# Side-chain changes in a minibinder against a Hymenobacter lipocalin

## The starting interface

The starting design was a helical minibinder of 82 residues that lay against a lipocalin family protein from Hymenobacter, mainly through its third and fourth helices. All structures and binding outcomes here were computed, and experiments might show something different.

Target sequence: MKQLEGTWLNSHEENAGDTLVYRPNTYRFPPARGRTGFAFKEYGRFEQFDIAPTDGLAGRPGTWVIEGNSLNKVRIHLNEGPEPDYDLEVISLKNKILKLRKLPVEKSR

Starting binder sequence: QLEKLKIVKEAFKSGKLSSKELASLAKSQGFTEQDVFFLFLLMMEDIGEEGEYGEYNEEEYERAFRNLLNRFQQLLKEFRKQ

In silico complex, binder last:
């Protein structure tokens, strides 16, 4: 449980197609600069970690909720910034490897 | 926080409670919908670890994942009704 609320970092070397691979921030990654990541936090809080030499290093706060009836999909809203809401679809979680698909939110009619 | 997840997880794994009964138990333990999602993730991880031979049998993992998702969708449905 503690890791589920912990920080997940993108293992871009293992990404395949539209499937993104995340591992715990305690994983011994190959050397790389500024990996992207996120954290699911209590009370629906979300933190997104971007990489950029010129940007701030603190995570960007937001929220996550279950949208609709799909437990394998959560909707992310960042509190500030121009980015639209997006969905994270959980594909698998085993051996501390979290595989996700990032989906745009389809506007309802 | 962790204690309520353990209680409902064990009840879920036991197979002795219906989705309605599990939802009622989760409510009594103070679950939010986010806690249902966390429980789902916790159970996904258990499937991967419990299948000692499962890393080489993707069909079994996919079937277990689909069954787990179906059970949790029913739980979420009942959870929202209460």
């Amino acid at each position: 449980m503690k890791q589920l609320e912990g920080t997940w970092l993108n293992s871009h070397e293992e990404n395949a197609g539209d499937t993104l691979v995340y591992r715990p921030n305690t994983y011994r990654f190959p050397p790389a600069r500024g990996r992207t990541g996120f954290a699911f936090k209590e009370y629906g809080r979300f933190e997104q970690f971007d990489i950029a030499p010129t940007d701030g290093l603190a995570g960007r706060p937001g929220t996550w909720v279950i949208e609709g009836n799909s437990l394998n999909k959560v909707r992310i809203h960042l509190n500030e910034g121009p980015e639209p809401d997006y969905d994270l679809e959980v594909i698998s979680l085993k051996n501390k490897i979290l595989k996700l698909r990032k989906l745009p939110v389809e506007k309802s009619r | 926080q962790l204690e309520k997840l353990k209680i409902v997880k064990e009840a879920f794994k036991s197979g002795k409670l219906s989705s309605k009964e599990l939802a009622s138990l989760a409510k009594s333990q103070g679950f939010t919908e986010q806690d249902v999602f966390f429980l789902f993730l916790l159970m996904m991880e258990d499937i991967g670890e419990e299948g000692e031979y499962g890393e080489y049998n993707e069909e079994e993992y996919e079937r277990a994942f689909r069954n787990l998702l179906n059970r949790f969708q029913q739980l979420l449905k009942e959870f929202r009704k209460q």

Helix 3 covered a hydrophobic patch. Binder F37 sat among target F40, W64, I66, L71, V74 and V90, while binder F38 met target L4, E5, F40 and W64. Farther along the helix, binder L41 bridged target L4 and V90, and binder M44 and E45 reached target L93.

Helix 4 ran alongside, with binder Y61 against target S92 and K94, and binder L69, F72, L76 and R80 along the target loop from G68 to N72. Helix 1 touched only target M1. Each trial changed the current lead, meaning the best design up to that point.

## The hydrophobic patch and its flanks

Trial 1 introduced M44->F/L69->Q. Binder M44 had rested on target V90, S92 and L93, and binder L69 on target N72. Predicted engagement of the target waned, and the changes were dropped. F44 added target I91 to its neighbors, but Q69 only grazed target N72, and binder F40 lost that residue. Either a rigid ring fitted poorly against the strand or the polar glutamine weakened packing at the loop, or both; the trial could not separate these possibilities.

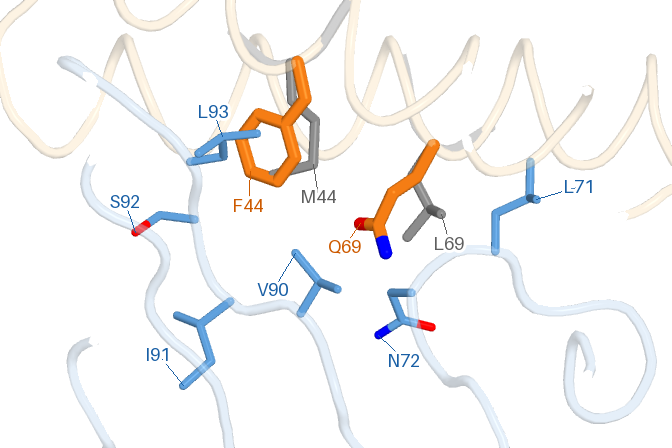
M44->F/L69->Q near target N72, V90, S92 and L93, with old side chains in gray, new ones in orange and target residues in blue. In every panel, a dashed line is a polar contact in that particular model; the text follows the consensus of the predictions, so the two can differ.

Trial 2 made F37->M/M44->L, replacing the ring at the center of the patch and the methionine on target V90, S92 and L93. The modeled interface was plausibly as stable as before, so the starting design remained the current lead. M37 kept target W64, I66, L71 and V74 but lost target F40 and V90. L44 touched only target L93, while binder L69 gained target L71. Both replacements were hydrophobic, which may have kept the patch adequately covered.

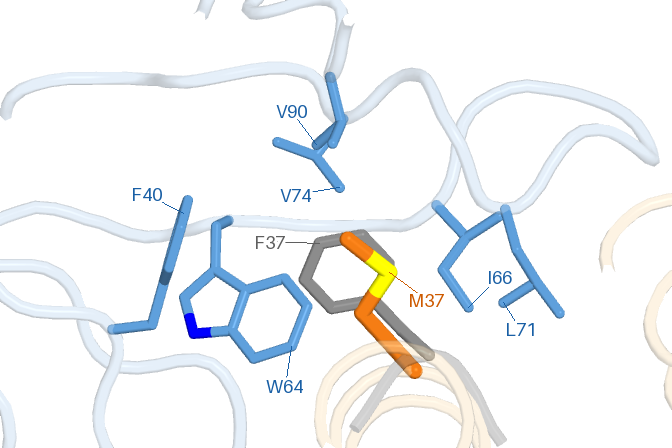
F37->M among target F40, W64, I66, L71, V74 and V90.

Trial 3 tested D46->E at a helix 3 position with no lasting target contact. Modeling suggested that the binder retained its affinity, and the change was not kept. The longer glutamate carried the same charge and also found no steady partner, which probably left the interface undisturbed.

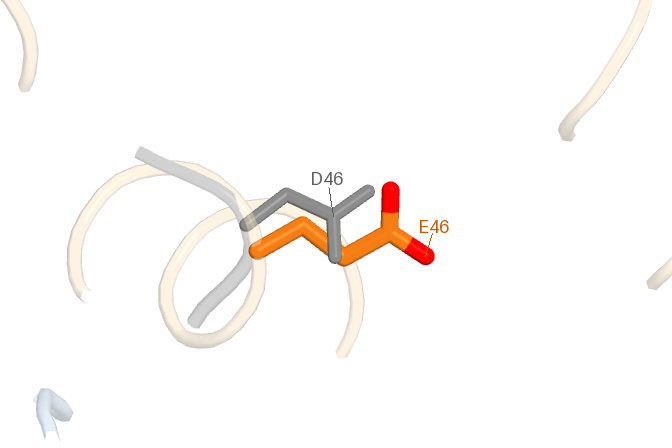
D46->E, with no target residue near enough to be drawn.

Trial 4 paired L5->M/E33->D. Binder L5 had leaned on target M1, and binder E33 had just brushed target I66. Compared with the current lead, the pair produced equivalent predicted binding and was set aside. Both new residues behaved like the old ones, as might be expected of conservative changes. Binder Q73 and R80 gained hydrogen bonds to the backbone of target N69 and I66, respectively, without evident benefit.

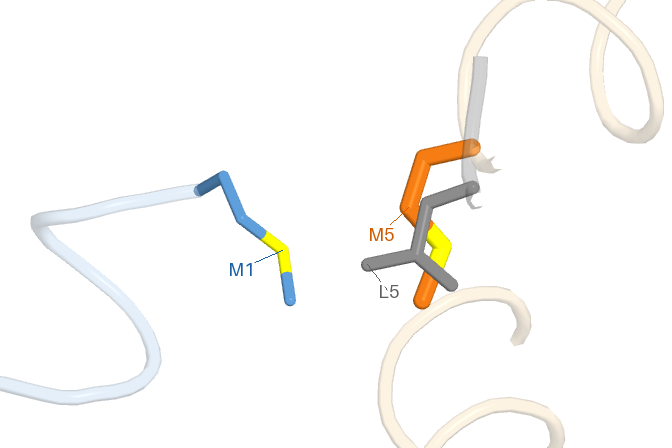
L5->M beside target M1.

Trial 5, E33->L, put a hydrophobic residue in place of the glutamate that skimmed target I66. The result was poorer predicted binding, and E33 stayed. Leucine likewise made only glancing contact with target I66, so the contacts did not explain the loss. One possibility is that it left nonpolar surface exposed where either acidic residue could have been well hydrated.

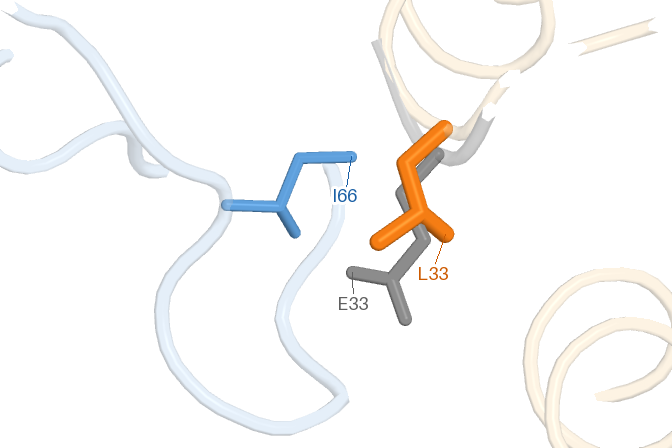
E33->L next to target I66.

## The target loops around L71 and K96

Trial 6 made Q73->N in helix 4, where the glutamine had only grazed target N69, S70 and L71. Predicted engagement of the target intensified, and the variant became the current lead. N73 lay against target S70 and formed hydrogen bonds to it and to the backbone of target L71. Binder L69 gained target L71 and binder R80 bonded to the backbone of target I66, although binder F37 and F40 lost target I66 and N72, respectively. Asparagine carries the same amide on a chain one carbon shorter, which apparently placed it at a suitable distance from the loop, with less flexibility to lose on binding.

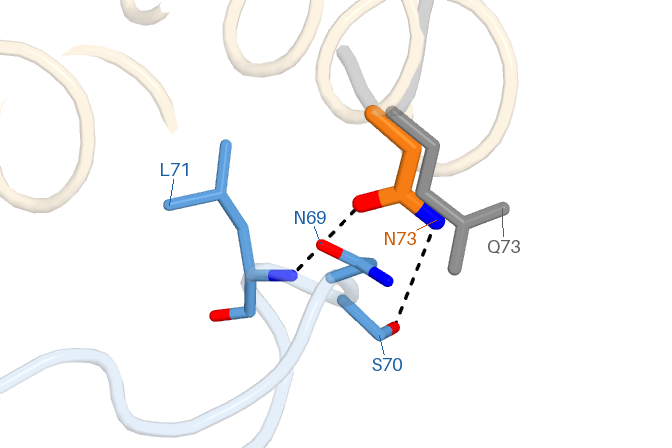
Q73->N alongside target N69, S70 and L71.

Trial 7 tested E45->Y. Binder E45 had rested on target L93, shared a backbone hydrogen bond with it, and bonded to the backbone of target K96. The modeled interface was plausibly less stable, and the change was discarded. Y45 touched target L4, L93 and K96 but made neither hydrogen bond. Binder F38 lost target L4, while binder F37 regained target I66. The ring's added surface seemingly did not repay the lost bonds and the disturbed packing around target L4.

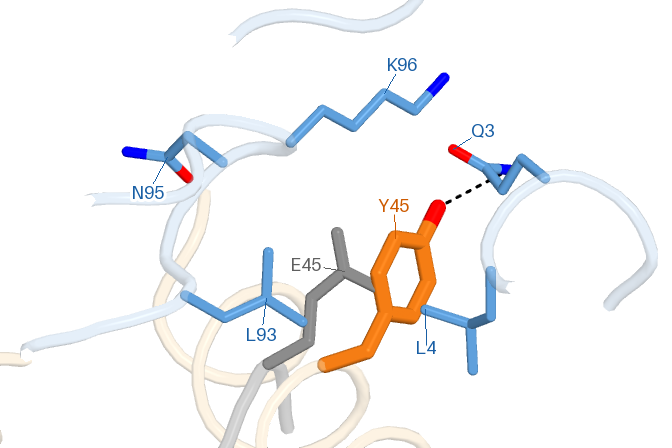
E45->Y with target Q3, L4, L93, N95 and K96.

Trial 8, V36->L, enlarged a helix 3 residue that sat on target L71. Modeling suggested that the binder gained affinity, and L36 joined N73 in the current lead. Leucine still contacted only target L71, but its neighbors engaged more widely: binder F37 recovered target I66, binder F38 reached target K41, and binder F40 recovered target N72. Binder R80 lost its bond to target I66. The longer side chain may have filled the space beside target L71 more fully and helped seat the helix.

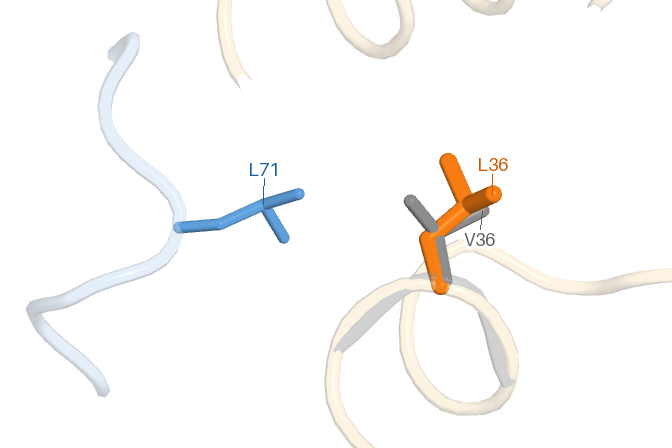
V36->L against target L71.

Trial 9 made E58->D, shortening a helix 4 residue that formed a salt bridge with target K94. Predicted binding was equivalent to that of the current lead, which kept E58. Aspartate formed the same salt bridge, presumably because the flexible lysine could accommodate either length.

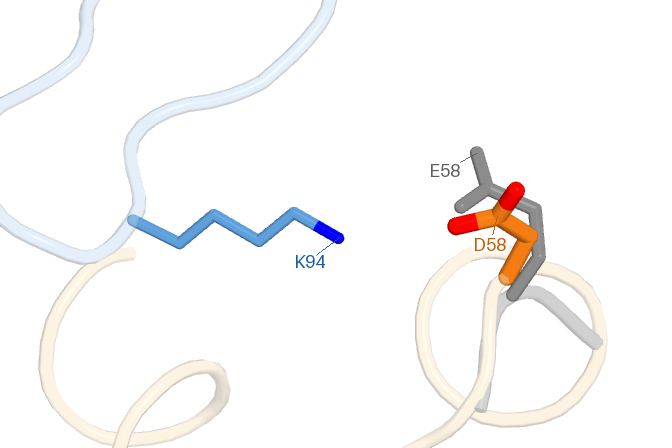
E58->D opposite target K94.

## The surface from target L71 to L93

Trial 10 combined F37->R/N73->I. Binder F37 had filled the patch around target W64, L71 and V74, and binder N73 had hydrogen-bonded to target S70 and L71. The outcome was far poorer predicted binding, and the pair was rejected. The variant could not be placed reliably on the target, so no new contacts could be assigned. Burying a charge among hydrophobic residues is usually costly, and isoleucine has no side-chain group for hydrogen bonding, so either change or both could have been responsible.

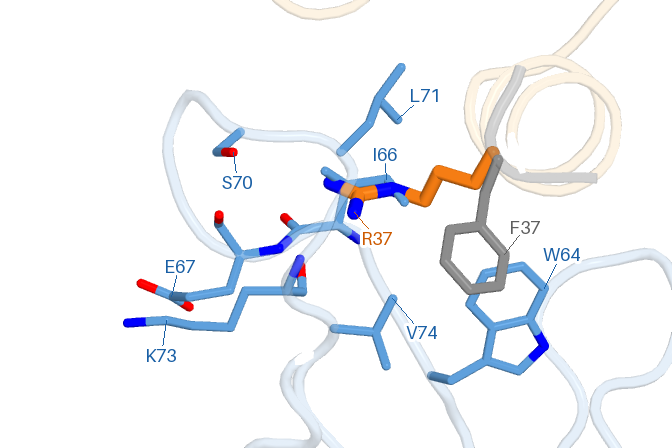
F37->R, with the variant laid onto the earlier design's pose, near target W64, I66, L71 and V74.

Trial 11 introduced E45->Y/N73->Q. Binder E45 had touched target L93 and K96 and bonded to the latter's backbone, while binder N73 had held target S70 and L71. Predicted engagement waned sharply, and the current lead stood. Y45 retained only target L93, and Q73 merely brushed target N69. Binder Q34 lost a hydrogen bond to the backbone of target W64, and binder F38 exchanged target L4 for target M1. Y45 and Q73 had each been the less favored residue in trials 7 and 6, and together they probably loosened polar anchors on both sides of the patch.

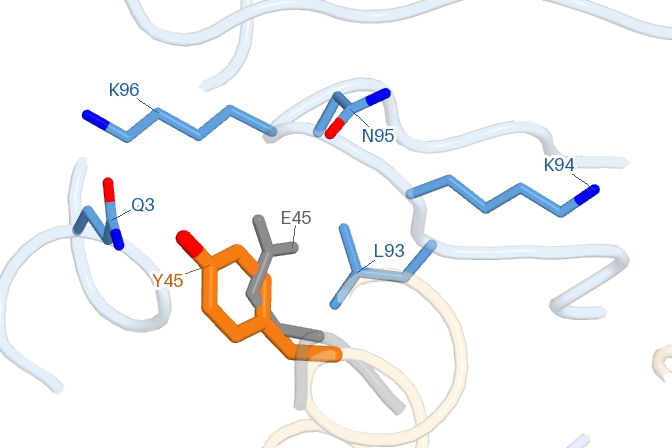
E45->Y near target Q3, L93, K94, N95 and K96.

Trial 12 made M44->V/F72->M. In the current lead, M44 had lain on target V90 and L93, and F72 on target L71. The modeled interface was plausibly more stable, and both changes were carried forward. V44 touched only target L93, and M72 stayed on target L71. Binder F65 now reached target V90, while binder F38 lost target K41. The smaller valine may have made room for F65, or the flexible methionine may have fitted target L71 better, but neither change was tested alone.

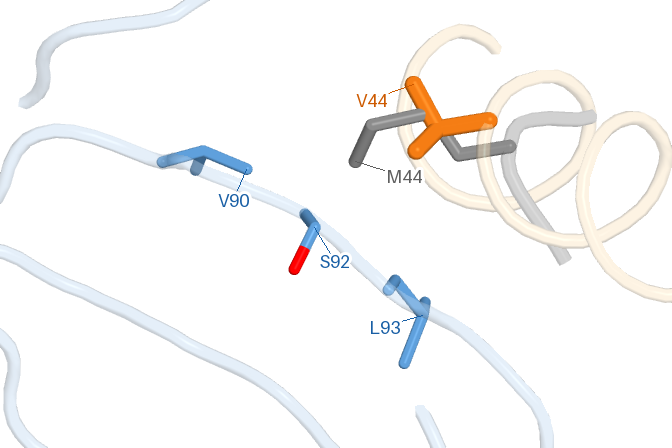
M44->V beside target V90, S92 and L93.

Trial 13, L36->V/L41->V, shortened two helix 3 leucines. Binder L36 had covered target L71, and binder L41 had spanned target L4 and V90. Modeling suggested a large loss of affinity, and both leucines were retained. The binder adopted a different pose, in which V36 had no steady partner and V41 met target N25 and F49. Valine at position 36 had supported the original pose in earlier designs, so the shift more likely arose from position 41 or from the combination. Valine has less reach than leucine and is less favorable in a helix, and either property could have mattered.

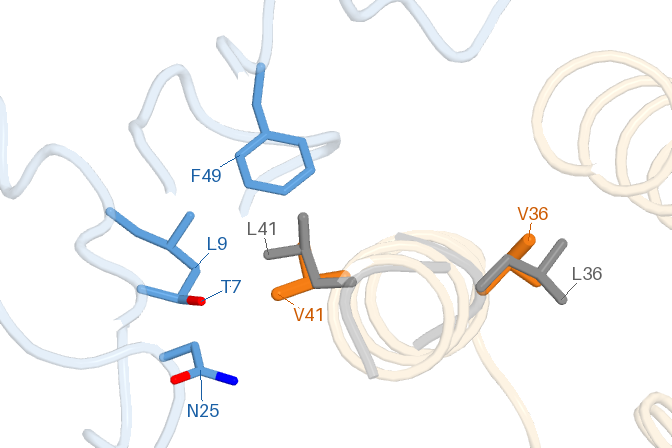
L36->V/L41->V, with the old binder laid onto the new pose, near target T7, L9, N25 and F49.

## The target's N-terminus and the interface rim

Trial 14 tested L42->S, where the binder leucine had contacted target L4. Compared with the current lead, it produced equivalent predicted binding and was not adopted. S42 touched target M1 instead, and binder E45 lost its hydrogen bond to the backbone of target K96. Binder F38 and L41 still covered target L4, which may have made L42 dispensable. The result also suggested that losing the bond to target K96 was not enough on its own to explain trial 7.

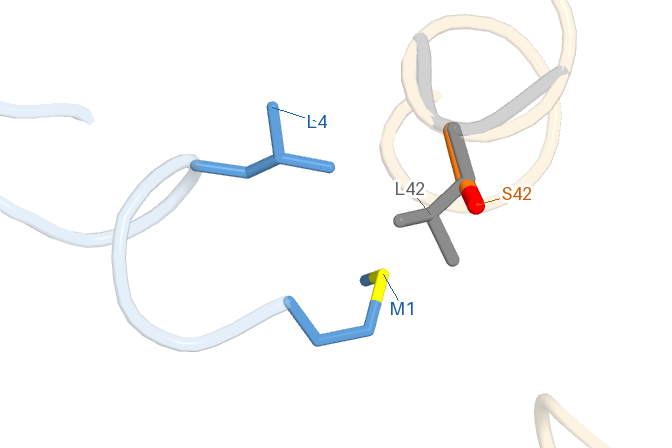
L42->S with target M1 and L4.

Trial 15 made L2->S in helix 1, where the leucine had rested on target M1. Predicted binding was essentially unaffected, and L2 stayed. Serine still touched target M1. Chain ends are often mobile, so a large hydrophobic partner there probably offered little.

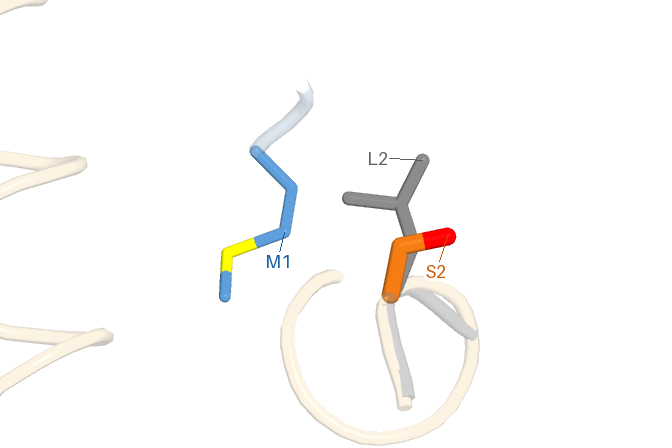
L2->S beside target M1.

Trial 16 introduced E62->Q/N70->S at two helix 4 positions that lacked lasting target contacts. Predicted engagement persisted about unchanged, and neither change was kept. Q62 skimmed target I91 and S92, while binder S70 found no steady partner. Both positions apparently lay too far out for these polar exchanges to matter.

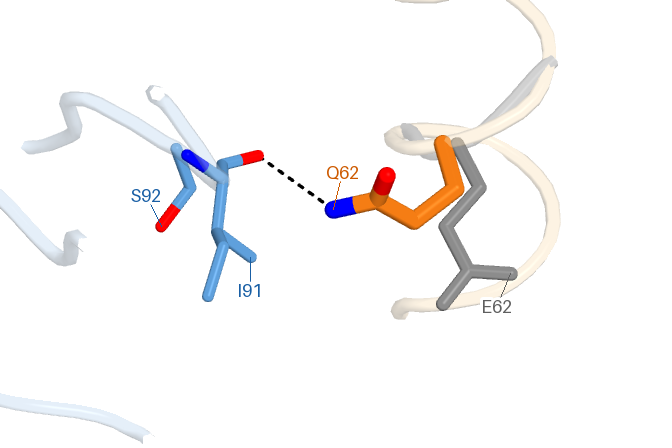
E62->Q near target I91 and S92.

Trial 17 combined E58->D/N70->S. Neither binder residue held the target steadily in the current lead, where E58 no longer showed its earlier salt bridge. The modeled interface was plausibly as stable as before, and the pair was set aside. D58 just reached target K94, and binder S70 again made no lasting contact. Together with trial 9, this suggested that pairing with target K94 was a loose, peripheral interaction.

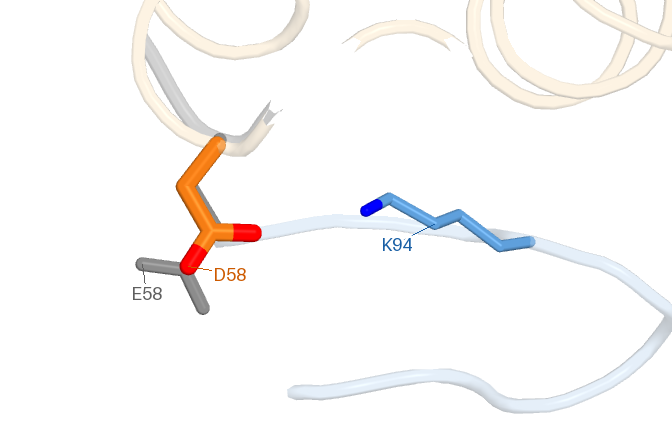
E58->D with target K94.

Trial 18, V44->L, enlarged the binder residue resting on target L93. Modeling suggested that the binder retained its affinity, and V44 remained. Leucine made the same contact, and binder L41 also reached target L93. The position seemed to accept either aliphatic residue, so the gain in trial 12 probably did not depend on valine in particular.

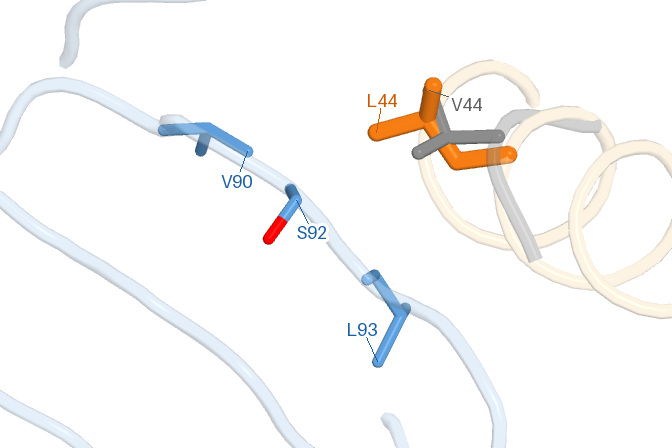
V44->L against target V90, S92 and L93.

Trial 19 made G51->T in a binder loop with no steady target contact. Predicted binding was equivalent to that of the current lead, and the change was not kept. Threonine also stayed clear of the target, and the loop apparently accepted it without disturbing the helices.

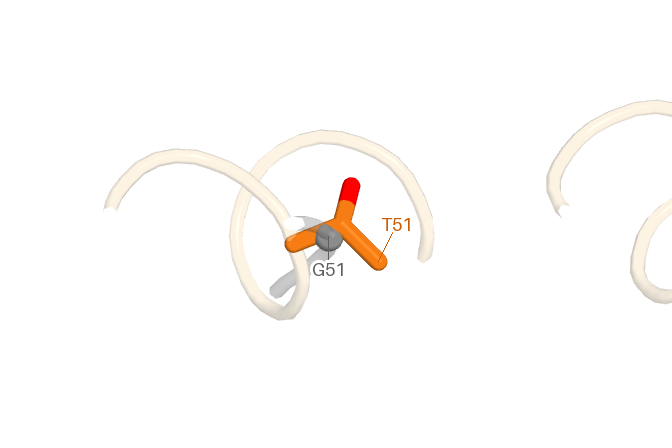
G51->T, with no target residue close enough to appear.

## The interface as a whole

The best design was the variant from trial 12, which differed from the start by V36->L/M44->V/F72->M/Q73->N. It was predicted to bind far better than the starting design, and its interface was modeled with confidence.

Final binder sequence: QLEKLKIVKEAFKSGKLSSKELASLAKSQGFTEQDLFFLFLLMVEDIGEEGEYGEYNEEEYERAFRNLLNRMNQLLKEFRKQ

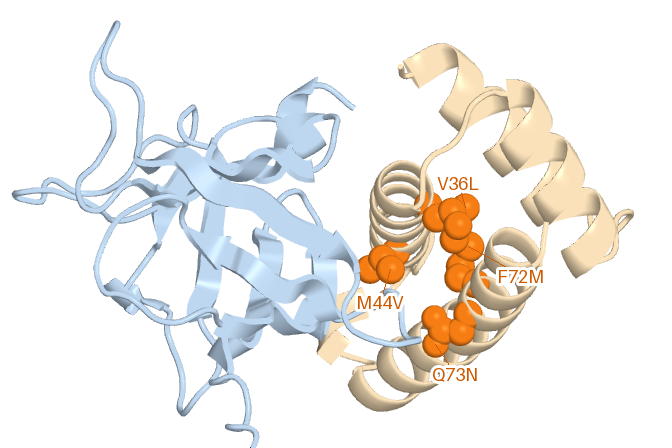
The whole final complex, with the target in pale blue, the binder in pale orange and the side chains that differ from the start as orange spheres.

The predictions favored a hydrophobic helix face over the patch formed by target L4, F40, W64, I66, V74 and V90. Binder F37, F38 and L41 carried this contact, although F38 was never varied and methionine was tolerated at position 37 in one paired change. Target L71 was enclosed by nonpolar binder residues at positions 36, 37, 40, 69, 72 and 76, with leucine preferred to valine at 36. Opposite target L93, either valine or leucine suited binder position 44.

Around that core, the predictions favored polar side chains matched to the target's loops: asparagine over glutamine at binder position 73, facing target S70 and L71, and glutamate over tyrosine at 45, facing target L93 and K96. Binder Q34, Y61 and R80 supplied further hydrogen bonds to the target backbone but went untested. The changes tried at binder positions 2, 5, 42, 46, 51, 58, 62 and 70 made little difference.

The predictions argued against leucine at binder position 33, tyrosine at 45, and phenylalanine at 44 paired with glutamine at 69. They most strongly disfavored paired changes that shortened both L36 and L41, or that gave up N73 while placing either a charge at 37 or tyrosine at 45.